Engineer: What is the target?

Analyst: It is CcmA, a cell shape determination protein from Chromatiaceae, or possibly one domain of it. The site is an exposed strand edge, with neighboring strands and loops.

Engineer: Here are the sequences.

Target: MMFKRQKKSKCSAQLDTLIGEHTRIEGDITFSGGLRVEGYVKGDILAEEEDSLLTISQDGAIEGQVKVPYIILNGSITGDVHARERIELAHQAQIHGDVYYHFIEMAVGAKINGSLIHMEEKQIPNLKLATGADRETTSPIQGLKESNT

Starting binder, 68 residues: SLELPGFRIELELDPYLDEDENGEPYWRVAMYLEPEPDEPGEEPSEEQRREVNRMASERFFAFVEALQ

Predicted starting complex, target first:
Amino acid sequence: MMFKRQKKSKCSAQLDTLIGEHTRIEGDITFSGGLRVEGYVKGDILAEEEDSLLTISQDGAIEGQVKVPYIILNGSITGDVHARERIELAHQAQIHGDVYYHFIEMAVGAKINGSLIHMEEKQIPNLKLATGADRETTSPIQGLKESNT
Amino acid sequence: SLELPGFRIELELDPYLDEDENGEPYWRVAMYLEPEPDEPGEEPSEEQRREVNRMASERFFAFVEALQ
């Protein structure tokens, strides 16, 4: 079947961290599980687990690189986005930057000012194999994470 | 589907209505993109990947805009 609907492969909807509407963060965030951003973040956001979800509310704004497997965007991101599993944009969502995705859903009204770059599942070197899903990787992936961060 | 030398790209655009938390309907478009090389196991070149991304992006954005 050519159609692959990803609605059933939802990550956990558990909320572990909330950055409230009146909160401003300058700095990088590393998280696992559910992160919801209603305020402003200037810095990079990195998820370390395959089931991690970033939700950005309508008033939420991120300026920096976002590397999170599941993203639900209602607000704005300025910077490149790496959504290894799925990204969903609501009707007011705006991205200014390139989007690396595996599956994308976009509401009418959302805007992406940048390129869409499709990623295959096996291009997830940032995973670190923290859960022991290892050694299936082929050797030539060294260039995707030039830093140790 | 899109055709490139030695490579075929399966591109599907799936529009549907969804509802927000208040039951308000809105259109969404899902894009499914699966590259299919003519020879199993072959990887697309960097140039092929760039062209696939360009063609898919143009079609996706045009389709979303047409639903407005």
């Amino acid at each position: 079947m050519m159609f692959k609907r990803q609605k059933k492969s939802k990550c956990s909807a558990q909320l572990d961290t909330l950055i409230g509407e009146h909160t401003r963060i300058e700095g990088d965030i590393t998280f696992s599980g559910g992160l919801r951003v209603e305020g402003y973040v200037k810095g990079d956001i990195l998820a370390e687990e395959e089931d991690s979800l970033l939700t950005i509310s309508q008033d939420g704004a991120i300026e920096g690189q976002v590397k999170v497997p599941y993203i639900i965007l209602n607000g704005s991101i300025t910077g490149d986005v790496h959504a290894r599993e799925r990204i969903e944009l609501a009707h007011q969502a705006q991205i200014h930057g390139d989007v690396y995705y595996h599956f994308i859903e976009m509401a009418v009204g959302a805007k992406i000012n940048g390129s869409l770059i499709h990623m295959e599942e096996k291009q997830i070197p940032n995973l670190k194999l923290a859960t022991g899903a290892d050694r299936e990787t082929t050797s030539p992936i060294q260039g995707l994470k030039e830093s140790n961060t | 589907s899109l055709e490139l030398p030695g490579f075929r790209i399966e591109l599907e655009l799936d529009p549907y209505l969804d509802e927000d938390e208040n039951g308000e309907p809105y259109w969404r478009v899902a894009m499914y993109l699966e590259p299919e090389p003519d020879e199993p196991g072959e990887e697309p070149s960097e140039e092929q990947r760039r062209e696939v991304n360009r063609m898919a992006s143009e079609r996706f954005f045009a389709f979303v805009e047409a639903l407005q």

How do they meet?

Analyst: The binder's third strand pairs with the target's backbone at Ile104, Met106 and Val108, while its helix covers target residues including Met106 and Leu116. The structures and binding effects here may be plausible, but all are computed rather than measured.

Engineer: Binder Trp27 packs against target Val108 and shares a backbone hydrogen bond with it. Would W27D bind more weakly than the parent sequence, or more strongly?

Analyst: Far more weakly, the predictions say, with no reliable placement on the target. Aspartate keeps the backbone groups, so the likely problem is a small, charged side chain replacing a broad ring beside valine.

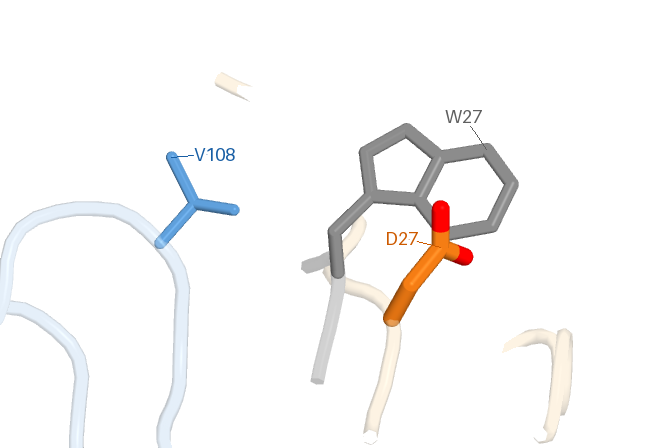
W27D near target Val108, overlaid on the parent pose, with the old side chain gray, the new one orange and the target blue. The close-ups each come from a single predicted structure, whose polar contacts are dashed; the text counts only contacts that most of the models share.

Engineer: Binder Ser57 rests on target Leu116 and hydrogen-bonds to its backbone. Does S57D undermine what the parent sequence does well?

Analyst: Yes, predicted binding suffers badly, and no convincing complex forms. A carboxylate is probably costly to bury beside leucine, and it cannot donate a hydrogen bond as serine can.

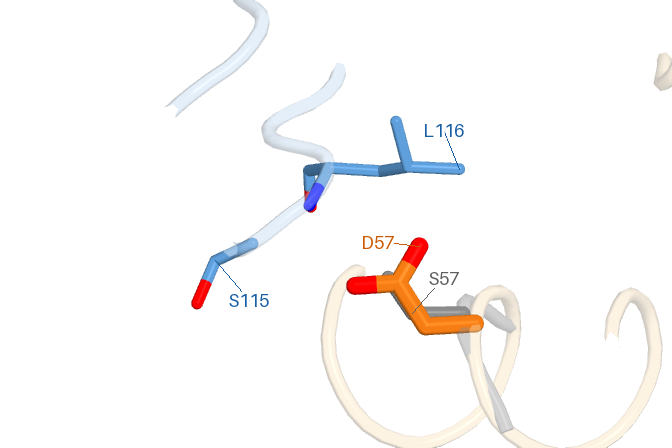
S57D near target Ser115 and Leu116, overlaid on the parent pose.

Engineer: Binder Ala30, in the pairing strand, touches target Glu105. How does binding shift, if at all, with A30S?

Analyst: It shifts downward in the prediction, and the pose becomes uncertain. The added hydroxyl may be partly buried without a partner.

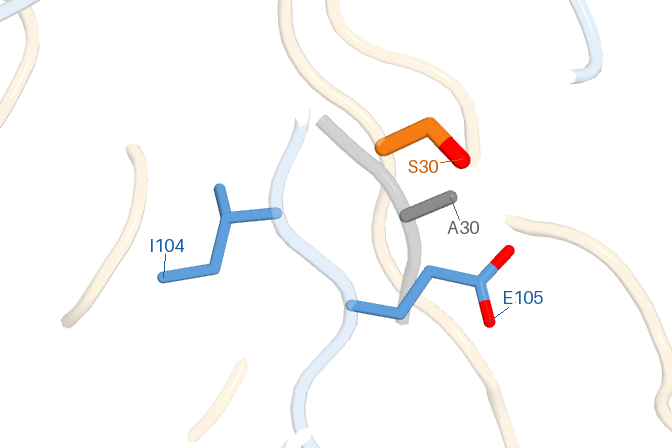
A30S near target Ile104 and Glu105, overlaid on the parent pose.

Engineer: Binder Glu34 lies against target Lys4. Which better describes E34L, a stronger binder or a weaker one?

Analyst: A much weaker one, as modelled, with no settled pose. Losing a negative charge near lysine might matter, but that one contact hardly explains so large a drop.

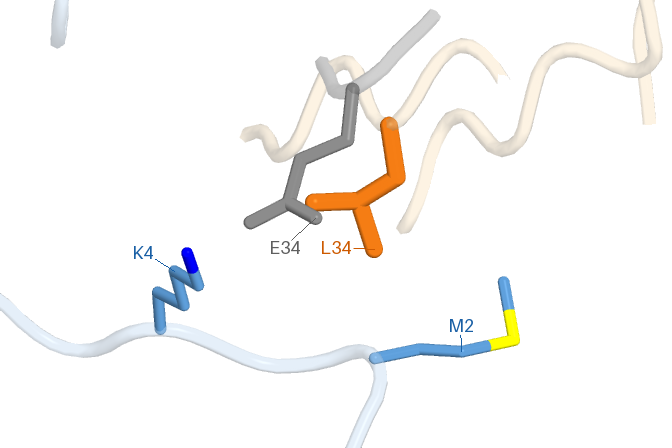
E34L near target Met2 and Lys4, overlaid on the parent pose.

Engineer: On the helix, binder Val64 touches target Val108. Would V64L bind more weakly or more strongly?

Analyst: More strongly, most likely. In the model, leucine keeps that contact and also reaches target Met106, probably filling out the hydrophobic patch. This mutant becomes the parent sequence.

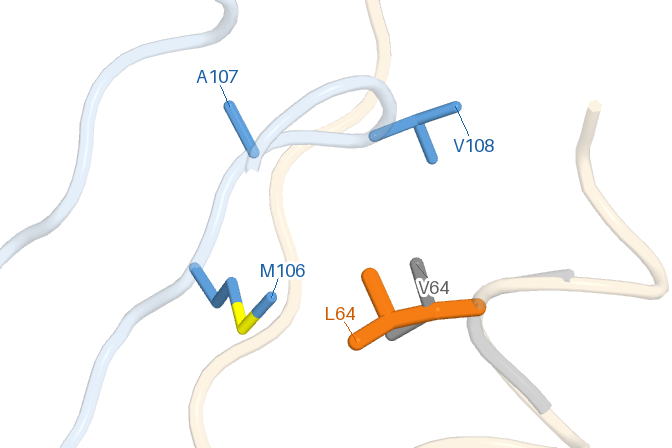
V64L near target Met106, Ala107 and Val108, with the old binder overlaid on the new pose.

Engineer: Binder Phe61 packs against target Met106, Ile112 and Leu116. Does F61L undermine the parent sequence?

Analyst: Yes, severely, by prediction. The binder moves, and of those three partners leucine keeps only Met106. It seems too small to span the patch that the ring covers.

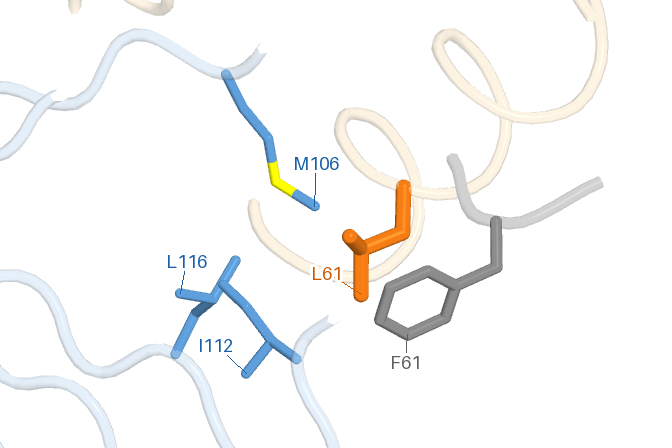
F61L near target Met106, Ile112 and Leu116.

Engineer: Next door, binder Phe60 sits on target Ile104, Met106 and Leu116. How does binding shift with F60Y?

Analyst: Predicted binding shifts upward. Tyrosine keeps all three contacts and adds a hydrogen bond to the backbone of target Met106. The pose adjusts, and binder Glu43 loses a salt bridge to target Lys122, but the new bond apparently outweighs that. The parent sequence now carries V64L+F60Y.

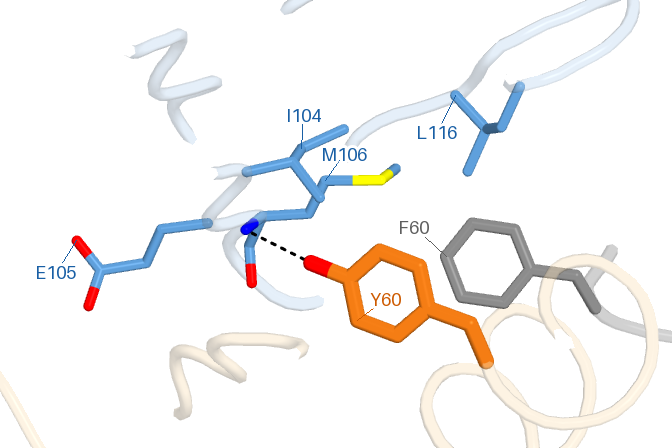
F60Y near target Ile104, Glu105, Met106 and Leu116.

Engineer: Consider Y16N+L33K+P40A+F61W. Binder Tyr16 packs on and hydrogen-bonds to target Glu105, binder Leu33 touches target His118, binder Pro40 has no stable partner, and binder Phe61 covers the hydrophobic patch. Is this a stronger binder or a weaker one?

Analyst: A far weaker one in the prediction, with no dependable pose. Asparagine may fall short, lysine adds charge at a packing site, and tryptophan may crowd the patch, but this mutant cannot separate those effects.

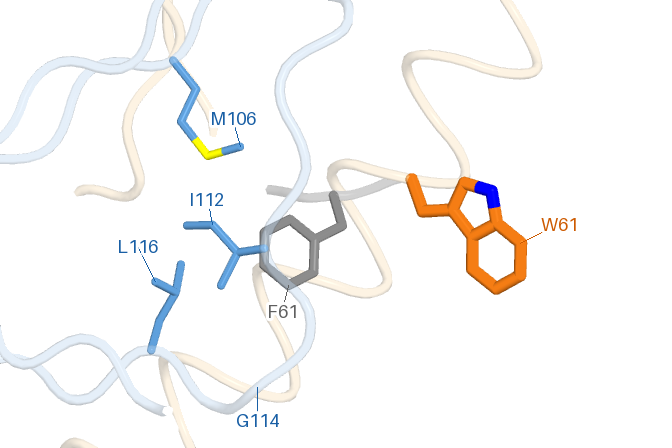
F61W near target Met106, Ile112, Gly114 and Leu116, overlaid on the parent pose.

Engineer: In A30L+L33I+E43R+R49K, binder Ala30 and Leu33 start out against target Glu105 and His118. Binder Glu43 sits near the like charge of target Glu120, with which binder Arg49 forms a salt bridge. Would this bind more weakly or more strongly?

Analyst: Much more weakly, most likely, as the modelled complex is unreliable. Reversing the charge at binder position 43 looks attractive, but any benefit is hidden. Leucine may be too bulky at position 30, though no single substitution can be blamed.

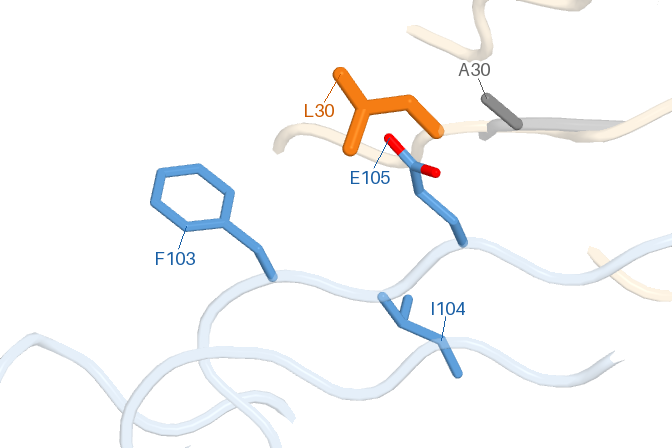
A30L near target Phe103, Ile104 and Glu105.

Engineer: What about A30L+E34Y+N53Y+Y60L? Binder Ala30 touches target Glu105, and binder Glu34 now has no lasting contact. Binder Asn53 packs on target Ile117 and bonds to the His118 backbone, while binder Tyr60 has its three packing partners and hydrogen bond. Does this undermine the parent sequence?

Analyst: Yes, heavily, according to the predictions, which give no trustworthy placement. Leucine cannot make the tyrosine's side-chain hydrogen bond, and the other three residues all grow, so lost bonding and crowding are both possible.

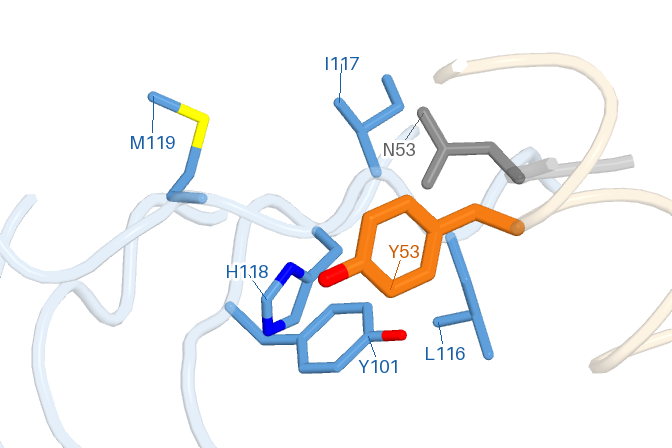
N53Y near target Leu116, Ile117 and His118, overlaid on the parent pose.

Engineer: Binder Glu36, further along the third strand, has no consistent target contact. How does binding shift with E36Y?

Analyst: It doesn't shift appreciably in the prediction. Tyrosine only grazes target Glu136, and binder Tyr16 picks up a contact with target Lys4. Both seem too peripheral to matter, and the substitution is not kept.

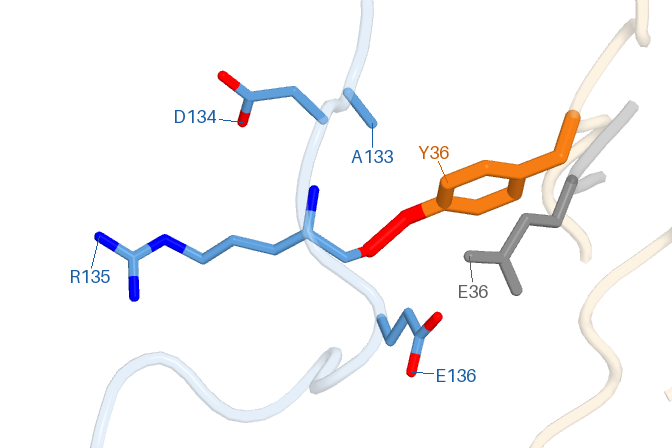
E36Y near target Ala133, Asp134, Arg135 and Glu136.

Engineer: Binder Leu13, in the second strand, also lacks a regular partner. Is L13F a stronger binder or a weaker one?

Analyst: Neither; it is predicted to bind about equally. The ring finds no partner either. The pose moves, adding a backbone hydrogen bond from binder Leu33 to target His118 and packing of binder Asn53 on target Leu116, with no evident gain. The parent sequence stays.

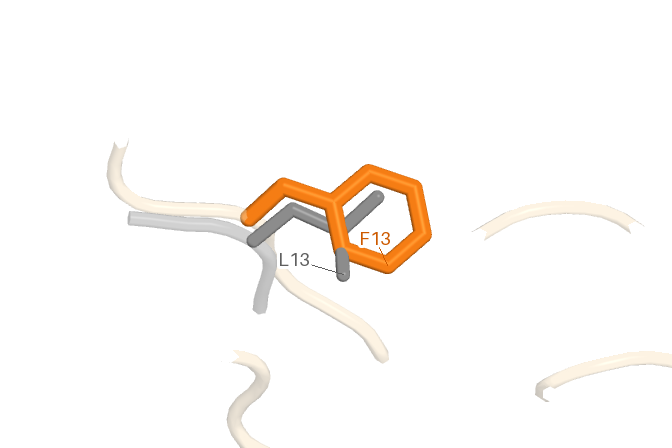
L13F, with the old binder overlaid on the new pose and no target residue close enough to draw.

Engineer: Back to binder Phe61, on target Met106, Ile112 and Leu116. Would F61V bind more weakly or more strongly?

Analyst: Far more weakly, as computed. The pose changes, and valine holds none of those contacts. As with leucine, a smaller side chain appears unable to fill the space.

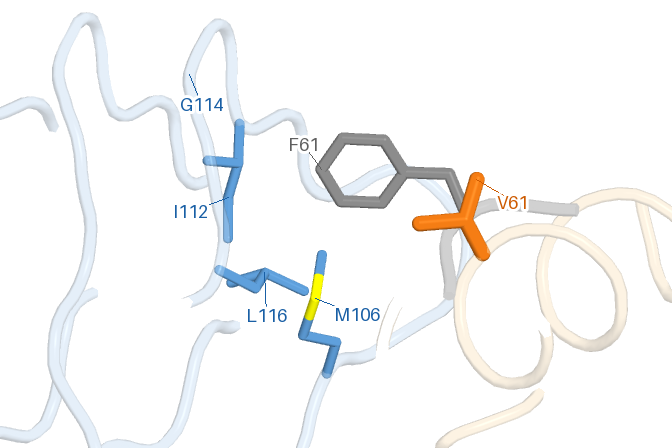
F61V near target Met106, Ile112, Gly114 and Leu116.

Engineer: Does Y16N alone, replacing the binder tyrosine that packs and hydrogen-bonds against target Glu105, undermine the parent sequence?

Analyst: Yes, predicted binding falls sharply and the pose is unresolved. Asparagine can form hydrogen bonds but probably lacks the reach and packing surface. This substitution could by itself account for the earlier result with Y16N+L33K+P40A+F61W, so the other three remain open questions.

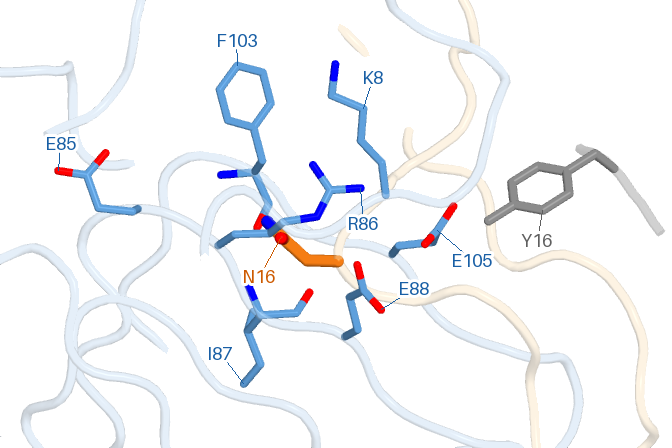
Y16N near target Glu88, Phe103 and Glu105, overlaid on the parent pose.

Engineer: Binder Asn53 touches target Ile117 and bonds to the His118 backbone. How does binding shift with N53Q?

Analyst: It shifts steeply downward in the prediction. Yet glutamine keeps both interactions and adds packing on target His118, so the contacts don't explain the loss. The binder does move, perhaps to accommodate the extra length.

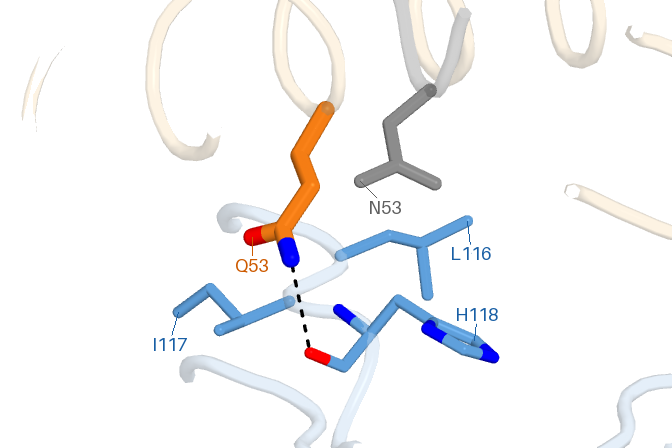
N53Q near target Leu116, Ile117 and His118.

Engineer: Binder Arg49 makes that salt bridge with target Glu120. Is R49L a stronger binder or a weaker one?

Analyst: Neither; the predictions put it about level. The bridge disappears, but binder Glu43 also stops sitting near target Glu120. The lost attraction and lost repulsion may cancel, or the bridge may contribute little. The parent sequence keeps arginine.

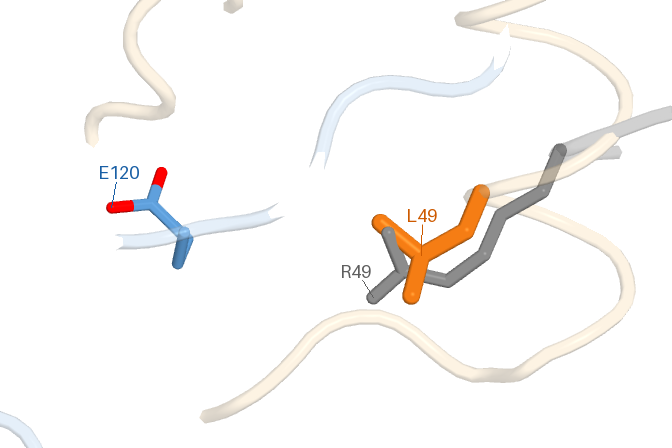
R49L near target Glu120.

Engineer: In L13F+D14E+E47A+S57Q, binder Leu13, Asp14 and Glu47 have no persistent target contacts, while binder Ser57 now only packs on target Leu116. Would it bind more weakly or more strongly?

Analyst: More strongly, most likely. Modelled binder Gln57 hydrogen-bonds to the backbone of target Gly114 and Leu116 and packs on Ser115 and Leu116, though binder Phe61 loses target Ile112. The other three new residues stay out of contact. Glutamine's long, neutral amide is a plausible cause, offering donors that aspartate lacks, but it is not tried alone. All four substitutions enter the parent sequence.

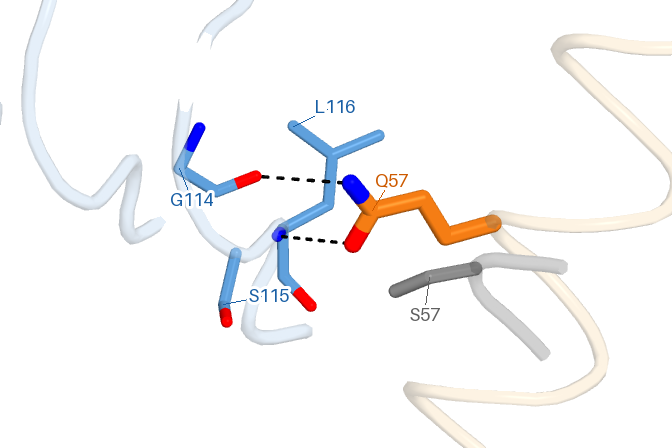
S57Q near target Gly114, Ser115 and Leu116.

Engineer: Binder Ala30 now touches target Phe103 as well as Glu105. Does A30P undermine the parent sequence?

Analyst: Yes, the predicted loss is large, and no credible pose emerges. Proline lacks a backbone NH and restricts the chain, probably distorting the strand that pairs with the target.

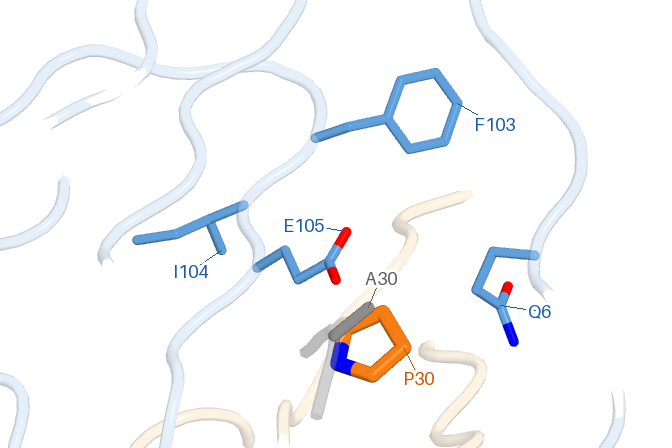
A30P near target Gln6, Phe103, Ile104 and Glu105, overlaid on the parent pose.

Engineer: Which design comes out best overall?

Analyst: The one carrying L13F+D14E+E47A+S57Q+F60Y+V64L. It is predicted to bind far better than the starting binder, with a confidently modelled interface.

Its sequence is: SLELPGFRIELEFEPYLDEDENGEPYWRVAMYLEPEPDEPGEEPSEAQRREVNRMAQERYFAFLEALQ

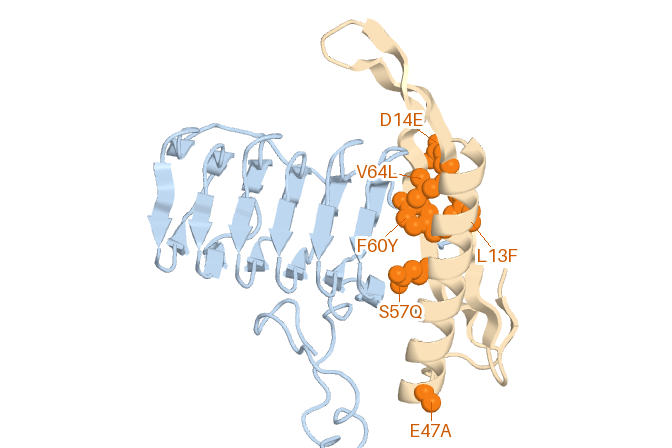
The final complex, with the target pale blue, the binder pale orange and side chains that differ from the start as orange spheres.

Engineer: So what does this target want from a binder?

Analyst: The predictions favor an undistorted strand, with binder Trp27, Val29 and Met31 pairing with target Val108, Met106 and Ile104. They favor keeping tryptophan at binder position 27, a small alanine at 30, and tyrosine at 16 to reach target Glu105. Binder Arg28 bridges target Glu88 and Glu105, though it is never varied.

On the binder's helix, they favor Tyr60, Phe61 and Leu64 covering the hydrophobic patch around target Met106. Neutral side chains that bond to the target's backbone also suit it: the tyrosine at 60, a short asparagine at 53 and probably glutamine at 57.

They disfavor aspartate at binder positions 27 and 57, serine or proline at 30, asparagine at 16, leucine at 34, glutamine at 53 and smaller side chains at 61. The single substitutions at positions 13, 36 and 49 make little predicted difference, so the paired strand and the helix face beside it appear to carry the interface.